Reading the interface of a minibinder against an IrrE N-terminal-like domain

The surface this binder covers is an exposed β-strand of the target, together with a neighbouring helix and nearby loops. The target is an IrrE N-terminal-like domain-containing protein from Actinomycetes, and the binder has 89 residues.

Target sequence: MLTLKNKGGETVGITLNQLYQIAENAELNIIETPLNDDEMGYYDDSTHTILLDNTLNDRQKKCTLAHELVHAKHHDSNHDKRTEARTIRETANWLIDPLEYATIEQLYEGNGTLMALELDITMQVLDDYQHILASRF

Starting binder: GKELKLRFPFKMGNNKVYIFILLEDGIARGKATVTDNGVEYIFEAEGKAKSVEEFLEKVLEFIIELQEAKTIEEVKEIIEKFIEEELLN

A model of the two together, with the target as the first chain:
Amino acid sequence: MLTLKNKGGETVGITLNQLYQIAENAELNIIETPLNDDEMGYYDDSTHTILLDNTLNDRQKKCTLAHELVHAKHHDSNHDKRTEARTIRETANWLIDPLEYATIEQLYEGNGTLMALELDITMQVLDDYQHILASRF
Amino acid sequence: GKELKLRFPFKMGNNKVYIFILLEDGIARGKATVTDNGVEYIFEAEGKAKSVEEFLEKVLEFIIELQEAKTIEEVKEIIEKFIEEELLN
């Protein structure tokens, strides 16, 4: 996947608009509306529908939509802990390019807030990716 | 604010259906584009909705009806029924 960066860099990671296009091409319905509880998003395989909380900012929406798209790709009918753990790992690996991550890490020297901002992801997705890296060694 | 937004992309053979619905400040607006043998049909409407919860329930019913449709003619009929029942009244 070709990645282009617009803010003085040479790469741009996957964008929210690209994620909407992926959903459209996959014939997935998206409803953005207030959700109950702490849920930011949900995927219902029986109706091919992704629900997104309508108060999410663009970065949260990007990361949440990507998470639900991973569920949709696997046709998940339940979201048990193993399925969620796989989904979390796959989402972080999808949203973060390893070469871009290495560059951003060098520039900001472990300032997670600046790293997440520059990678255009949430702190949670950054943490998820860092745990994946730590678990390799 | 924006109380509900639906994006519904659907393909039926060579025909394409895209439905967009927005509920904002009590006004529901909808647009559907239906391709039928290369001919594009556009359905647009707006109207007042009573509540977000009631409208969402009707949107979910609408999605299920569309997913159960077997012909593009049924899809057009389901869209027209939704417009008449939920947007014009």

All structures and outcomes here are computed, with each effect drawn from comparing predicted interfaces, and none is measured.

At the start, the binder's first strand pairs with the target's strand, backbone to backbone: binder K5 with target E32, and binder R7 with target I30. Binder L4 and L6, along with L56 and I63 from the first helix, lie against target I31. Farther along, binder P9, K11 and Y18 meet the region around target E24 and E27. Each design is made from the best design so far and compared with it. Edits always refer to the binder.

Following L6Y, R7Y and L60Q, the target is predicted to be bound far worse than by the starting design. L6 rested on target I31 and L60 grazed it, while R7 lay against target Y20 and formed a salt bridge with E32. The variant has no reliable pose. Added polarity beside a hydrophobic residue may be costly, but the edits cannot be separated.

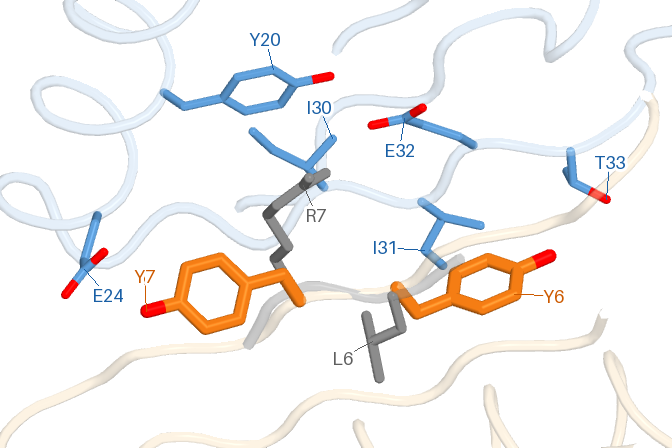
R7Y and L6Y, overlaid on the earlier pose near target Y20, I30, I31 and E32, with old side chains gray, new ones orange and target residues blue. Each close-up shows one of several predicted models, with close polar atoms joined by dashes; some don't hold up in repeat predictions, and the text doesn't count them.

The predicted outcome of P9A and F10K is an improvement. In the first strand, P9 touched target E24, E27 and L28, whereas A9 keeps only E24. Position 10 skims target E27 before and after. The R7 salt bridge and a backbone hydrogen bond from K11 to target E27 disappear, so the contacts do not explain the gain. Perhaps the strand is more regular without proline, or lysine suits the acidic surroundings. Both edits are kept.

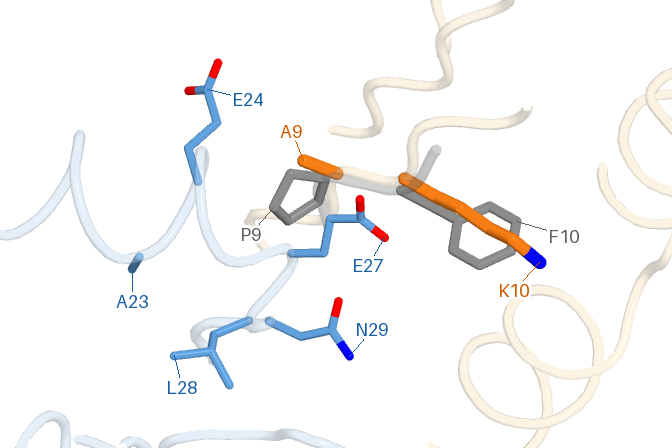
P9A and F10K beside target E24, E27 and L28.

With L6F, R7Y and K70E on the binder, predicted affinity falls far below that of the best design so far. F6 still meets target I31. Y7 keeps the backbone pairing but leans on target I30 instead of Y20, and loop position 70 stays clear of the target. A bulkier residue at 6 might disturb how its neighbour sits.

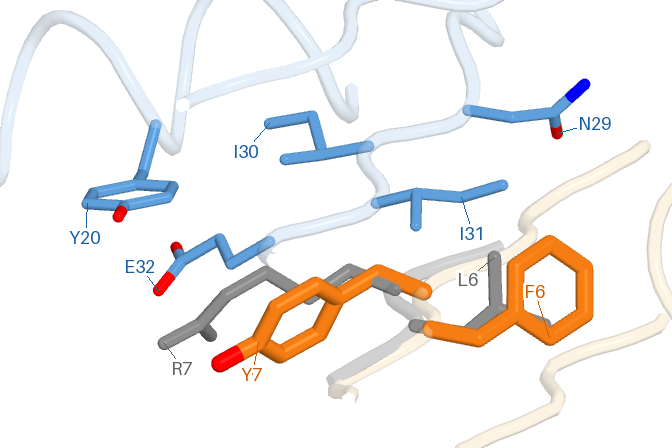
R7Y and L6F near target Y20, I30 and I31.

For the F8W and I64V variant, the computed strength of binding shrinks sharply. F8 lay against target N29, and I64, in the first helix, against target T47. No dependable pose emerges. The larger indole may not fit, or the shorter valine may leave a gap.

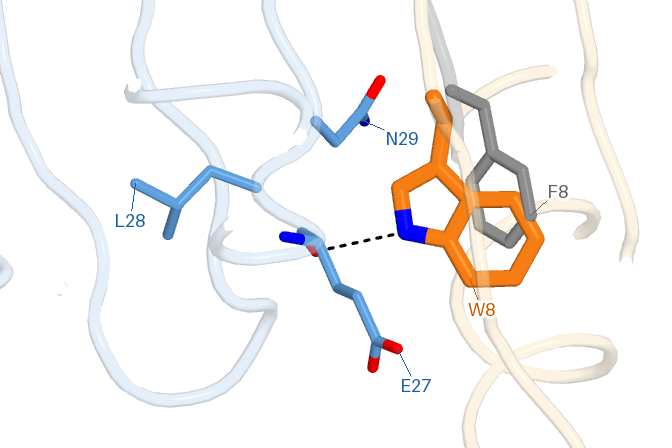
F8W beside target E27, L28 and N29.

Against the target, the R7Y and I78V form is predicted to perform better than the best design so far. Y7 preserves the backbone pairing and touches both target Y20 and I30, where arginine's side chain rested only on Y20. An aromatic ring plausibly covers this nonpolar patch better, which suggests that the earlier losses with R7Y came from its companion edits. Position 78, in the second helix, has no lasting target contact, though an indirect contribution is possible. Both edits carry forward.

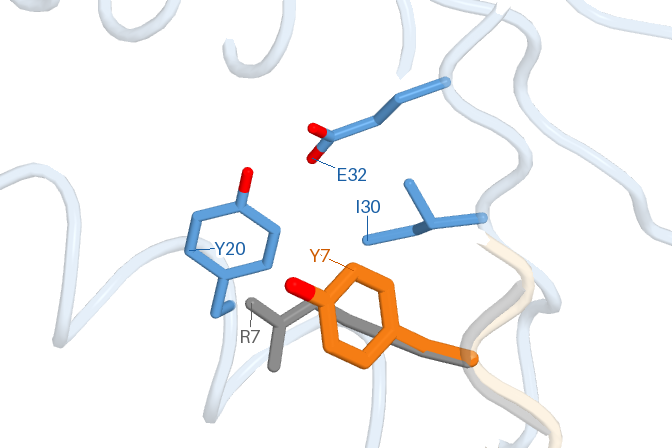
R7Y with target Y20, I30 and E32.

Of the two, the best design so far and the Y7I, K10N and V52I variant, neither is predicted to be clearly the better binder. I7 retains target Y20 and the backbone pairing but gives up side-chain contact with I30. N10 still skims target E27, while I52 in the first helix settles against target P34 and A9 against E24. Small gains and losses may cancel, and the edits are not kept.

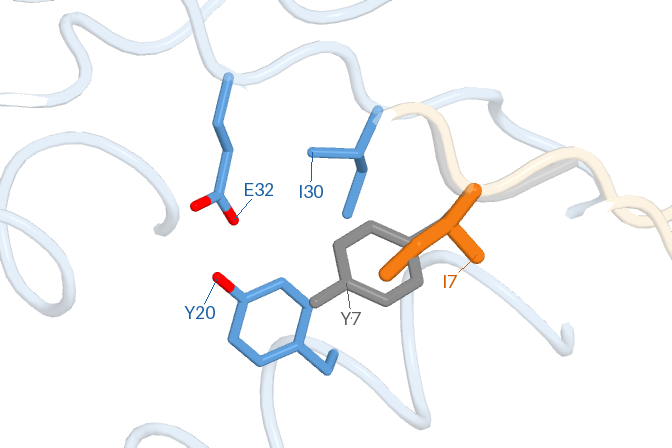
Y7I with target Y20, I30 and E32.

Following L6F and V39T, the target is expected to be bound worse than by the best design so far. F6 touches target I31 as leucine did, but Y7 loses target Y20, despite a regained backbone hydrogen bond from K11 to target E27. The earlier posed design with F6 also lacked that Y20 contact, hinting that the ring shifts the strand. Position 39, in the fourth strand, is away from the target but could affect the fold.

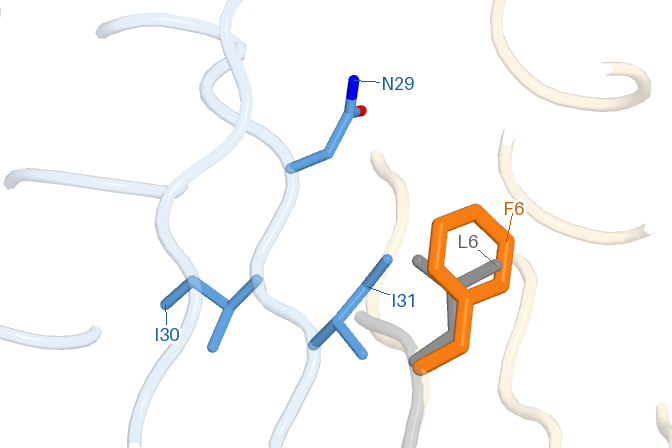
L6F beside target N29, I30 and I31.

The modelled outcome of L4A, K5M and L6Q is a large loss. L4 had covered target I31 and T33, K5 had paired with E32, and L6 had touched I31. Now the binder sits differently: A4 has no stable contact, M5 lies against target L107 and Y108, and Q6 brushes the target's own L4. Removing both leucines probably takes away the hydrophobic support for the strand pairing.

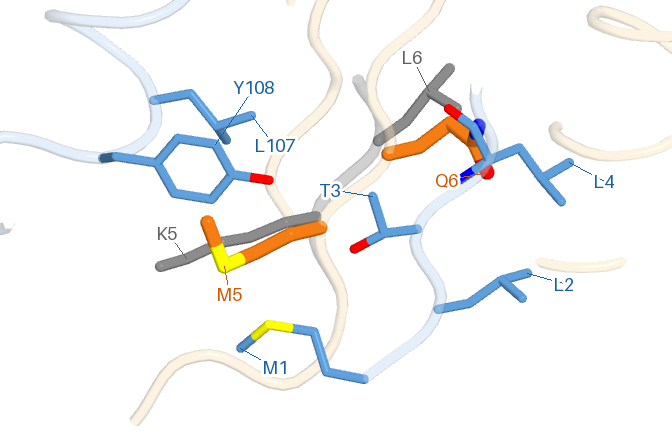
K5M and L6Q, with the old binder overlaid on the new pose, near target L4, L107 and Y108.

With E3K, L4Y and K5D on the binder, predicted affinity drops steeply, and the binder cannot be placed with confidence. E3 had only light contacts around target T33 and N54. Aspartate at 5 is a poor strand former and would put negative charge next to target E32, while tyrosine at 4 may crowd target I31 and T33. Either could matter.

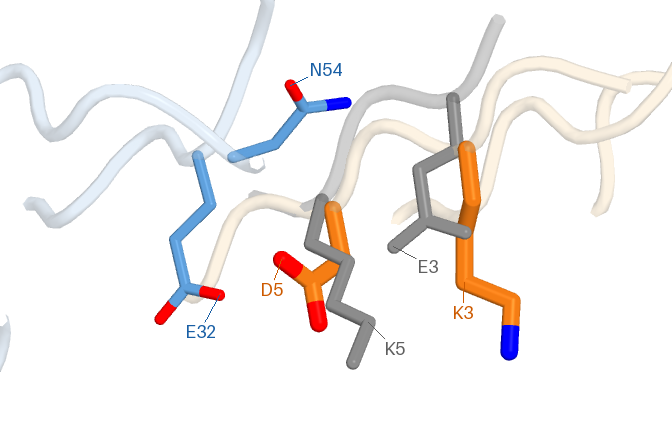
K5D and E3K, overlaid on the earlier pose, near target E32 and N54.

For the K10I and I63M variant, the predicted strength of binding shrinks greatly, and the pose becomes uncertain. K10 only grazed target E27, whereas I63 pressed against target N29 and I31 from the helix. Flexible methionine may fill that space less well than branched isoleucine, though the lost charge at 10 may also count.

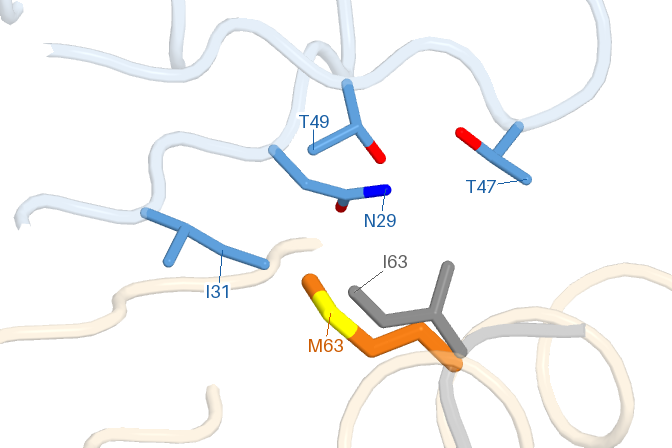
I63M, overlaid on the earlier pose, near target N29, I31, T47 and T49.

Against the target, the K2R, E3R and L56M form is predicted to perform far worse than the best design so far. K2 had no persistent contact, E3 had only light ones, and L56 rested on target I31. With no trustworthy pose, it is unclear whether the added positive charge or the altered helix packing is responsible.

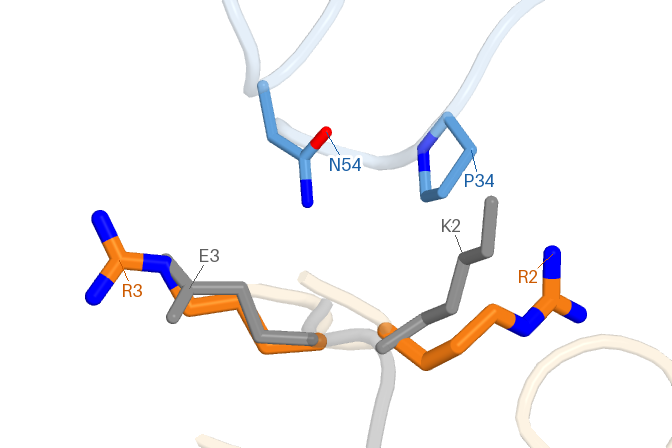
E3R and K2R near target P34 and N54.

Of the two, the best design so far and the E3T, Y7H and K11H variant, the better predicted binder is the former. Yet T3 gains hydrogen bonds to target T33 and N54, H7 keeps tyrosine's contacts and adds a hydrogen bond to target E32, and H11 adds a backbone bond to target E27. The contacts do not account for the loss. Exposed hydrogen bonds compete with water, so adding them need not help.

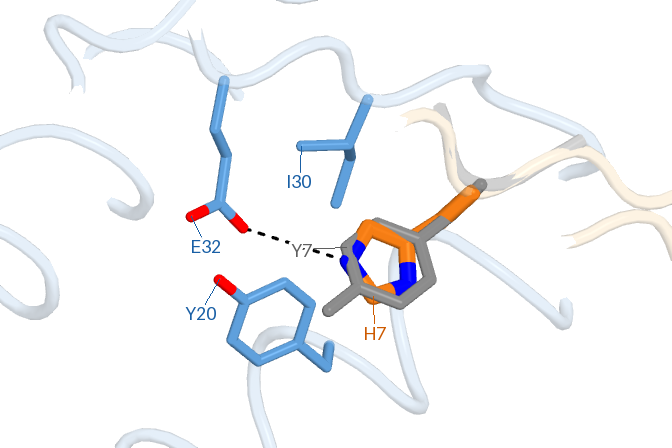
Y7H with target Y20, I30 and E32.

Following L6F, V52I and L60A, the target is predicted to be bound far more weakly, with no settled pose. V52I appeared earlier in a design that held its ground, so suspicion falls on the positions facing target I31. Phenylalanine at 6 may crowd that residue, and alanine at 60 may leave a hollow next to it.

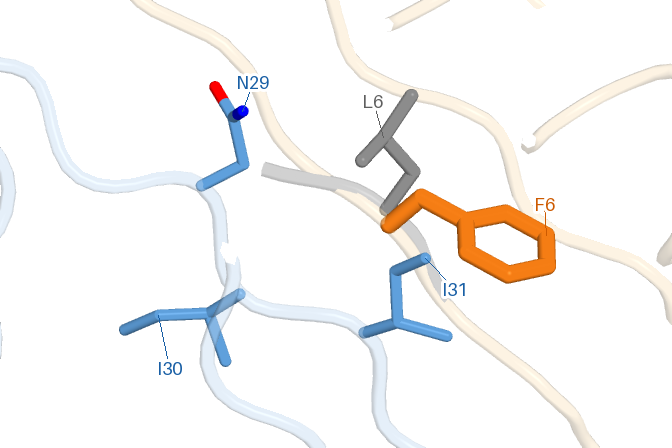
L6F, overlaid on the earlier pose, beside target N29, I30 and I31.

The computed outcome of A9N, L60V and I63H is a heavy loss, again without a reliable pose. A9 lightly touched target E24, E27 and N29, while L60 and I63 faced target I31. Valine is shorter and less suited to a helix, and histidine is more polar, so the helix may no longer cover that hydrophobic surface.

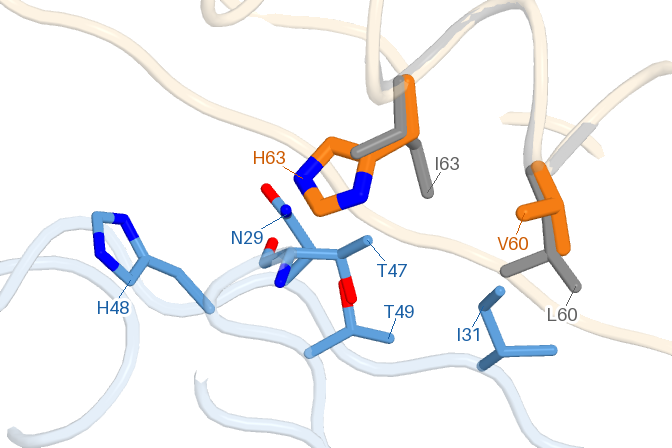
I63H and L60V, overlaid on the earlier pose, near target N29, I31, T47 and T49.

With L4M, L6F and Y18P on the binder, expected affinity decreases greatly, and no convincing pose is found. Both leucines lay on target I31, and Y18 reached target E24 from the second strand. Proline has no backbone amide hydrogen and may break the binder's own sheet, on top of any misfit at I31.

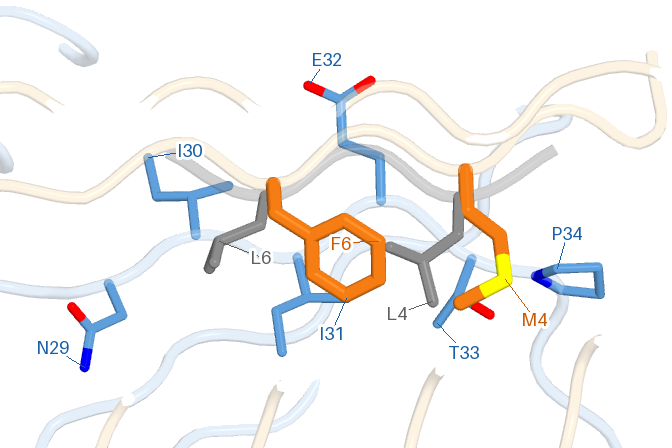
L4M and L6F, overlaid on the earlier pose, along target N29 to P34.

For the E3I, L56F and L60Y variant, the predicted strength of binding grows. L56 touched only target I31, but F56 also reaches T33 and L51. L60 hardly met the target, but Y60 lies against I31, T47 and T49 and hydrogen bonds to D44 and T47. I3 forms a backbone hydrogen bond to target T33, while L6 loses its packing on I31. The rings probably fill unused space between helix and target, with the tyrosine hydroxyl suiting the polar rim. No edit is isolated, and all three are kept.

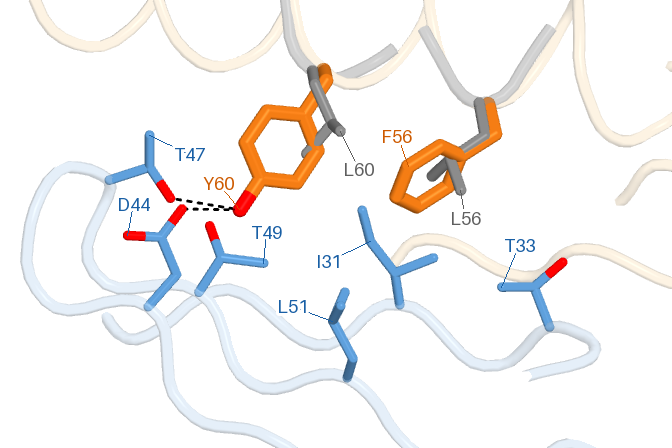
L60Y and L56F among target I31, T33, D44, T47, T49 and L51.

Against the target, the I3E, K5R and F8Y form is predicted to perform better than the best design so far. E3, the original residue, keeps the backbone bond to target T33, so that bond does not require isoleucine. R5 still pairs with target E32 but no longer packs against it, and Y8 meets target N29 as phenylalanine did. Binder K2 gains a backbone hydrogen bond to target N54, and binder Q67 moves its bond from the backbone of target T47 to that of S46. These modest shifts do not single out a cause. All three edits carry forward.

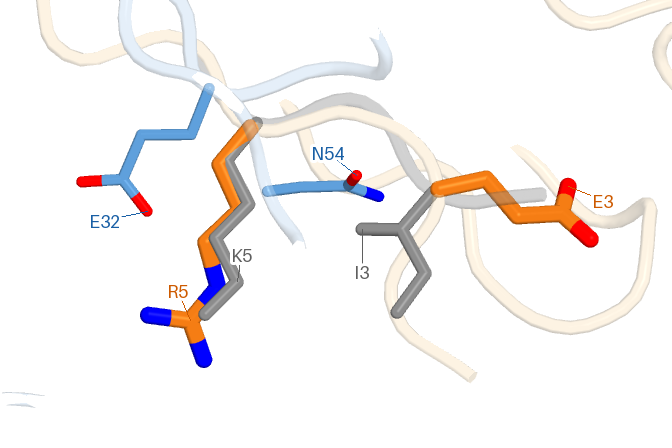
I3E and K5R near target E32 and N54.

Of the two, the best design so far and the L4K and A9K variant, the former is by far the better predicted binder. The variant has no credible pose. Lysine at 4 would bring charge onto target I31 and T33, where leucine had packed. At 9, a long side chain replaces a small one that only skimmed target E24, E27 and N29.

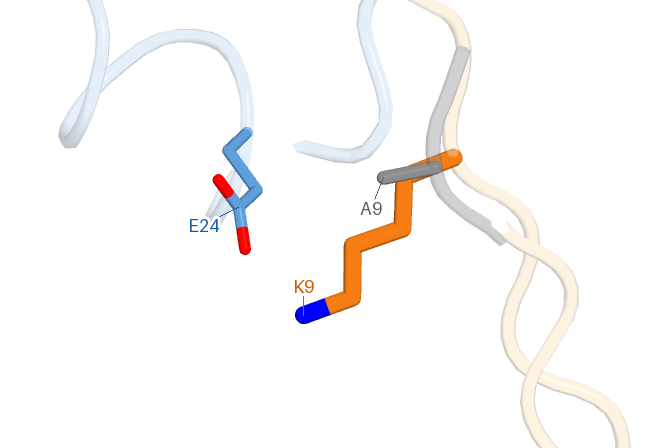
A9K, overlaid on the earlier pose, beside target E24.

Following L6D and Y18R, the target is predicted to be bound much worse, and the pose is unresolved. Aspartate would put a charge where leucine faced target I31. Arginine might seem a good partner for target E24, which Y18 touched, but any benefit is hidden in the overall loss.

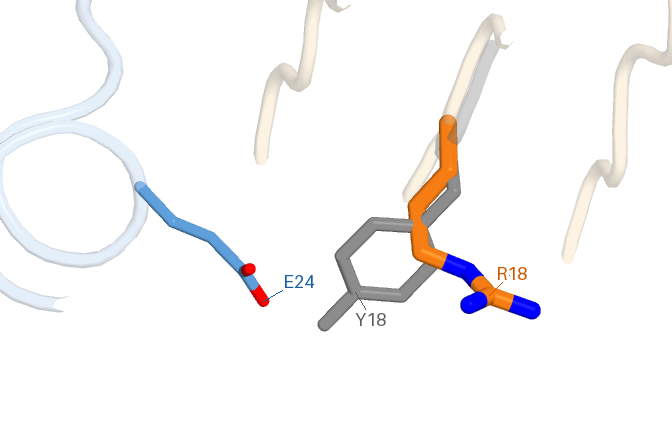
Y18R, overlaid on the earlier pose, beside target E24.

The best design overall differs from the start by K5R, R7Y, F8Y, P9A, F10K, L56F, L60Y and I78V. It is predicted to bind far better than the starting design, with a confidently modelled interface.

Final binder: GKELRLYYAKKMGNNKVYIFILLEDGIARGKATVTDNGVEYIFEAEGKAKSVEEFFEKVYEFIIELQEAKTIEEVKEVIEKFIEEELLN

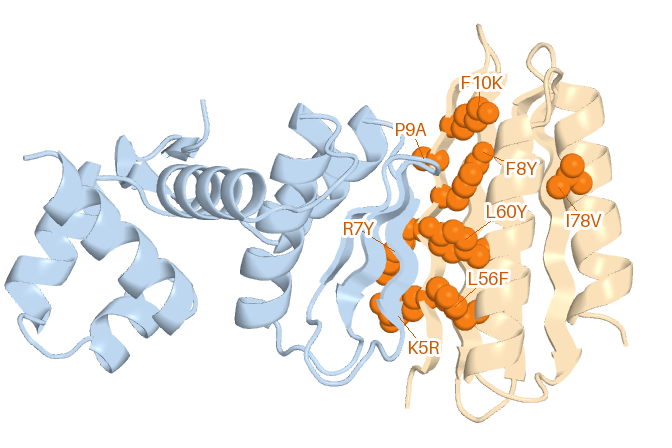
The final complex, with the target pale blue, the binder pale orange and the side chains that differ from the start as orange spheres.

The predictions favor a binder that pairs its backbone with target I30 and E32 through positions 7 and 5, and surrounds target I31 with hydrophobic side chains. Leucine at 4 and 6 and isoleucine at 63 serve well, since every design replacing one of them loses, although always alongside other edits. From the helix, they favor phenylalanine at 56, reaching target T33 and L51, together with tyrosine at 60, whose hydroxyl can meet target D44 and T47.

Position 7 appears to suit a largely nonpolar side chain against target Y20, with tyrosine also covering I30. The favored design has tyrosine at 8 against target N29, a small residue at 9, and tyrosine at 18 against target E24. The predictions argue against putting charge near target I31, enlarging position 6, shrinking position 60, placing proline in the strands, and assuming that extra hydrogen bonds at the edges will strengthen binding.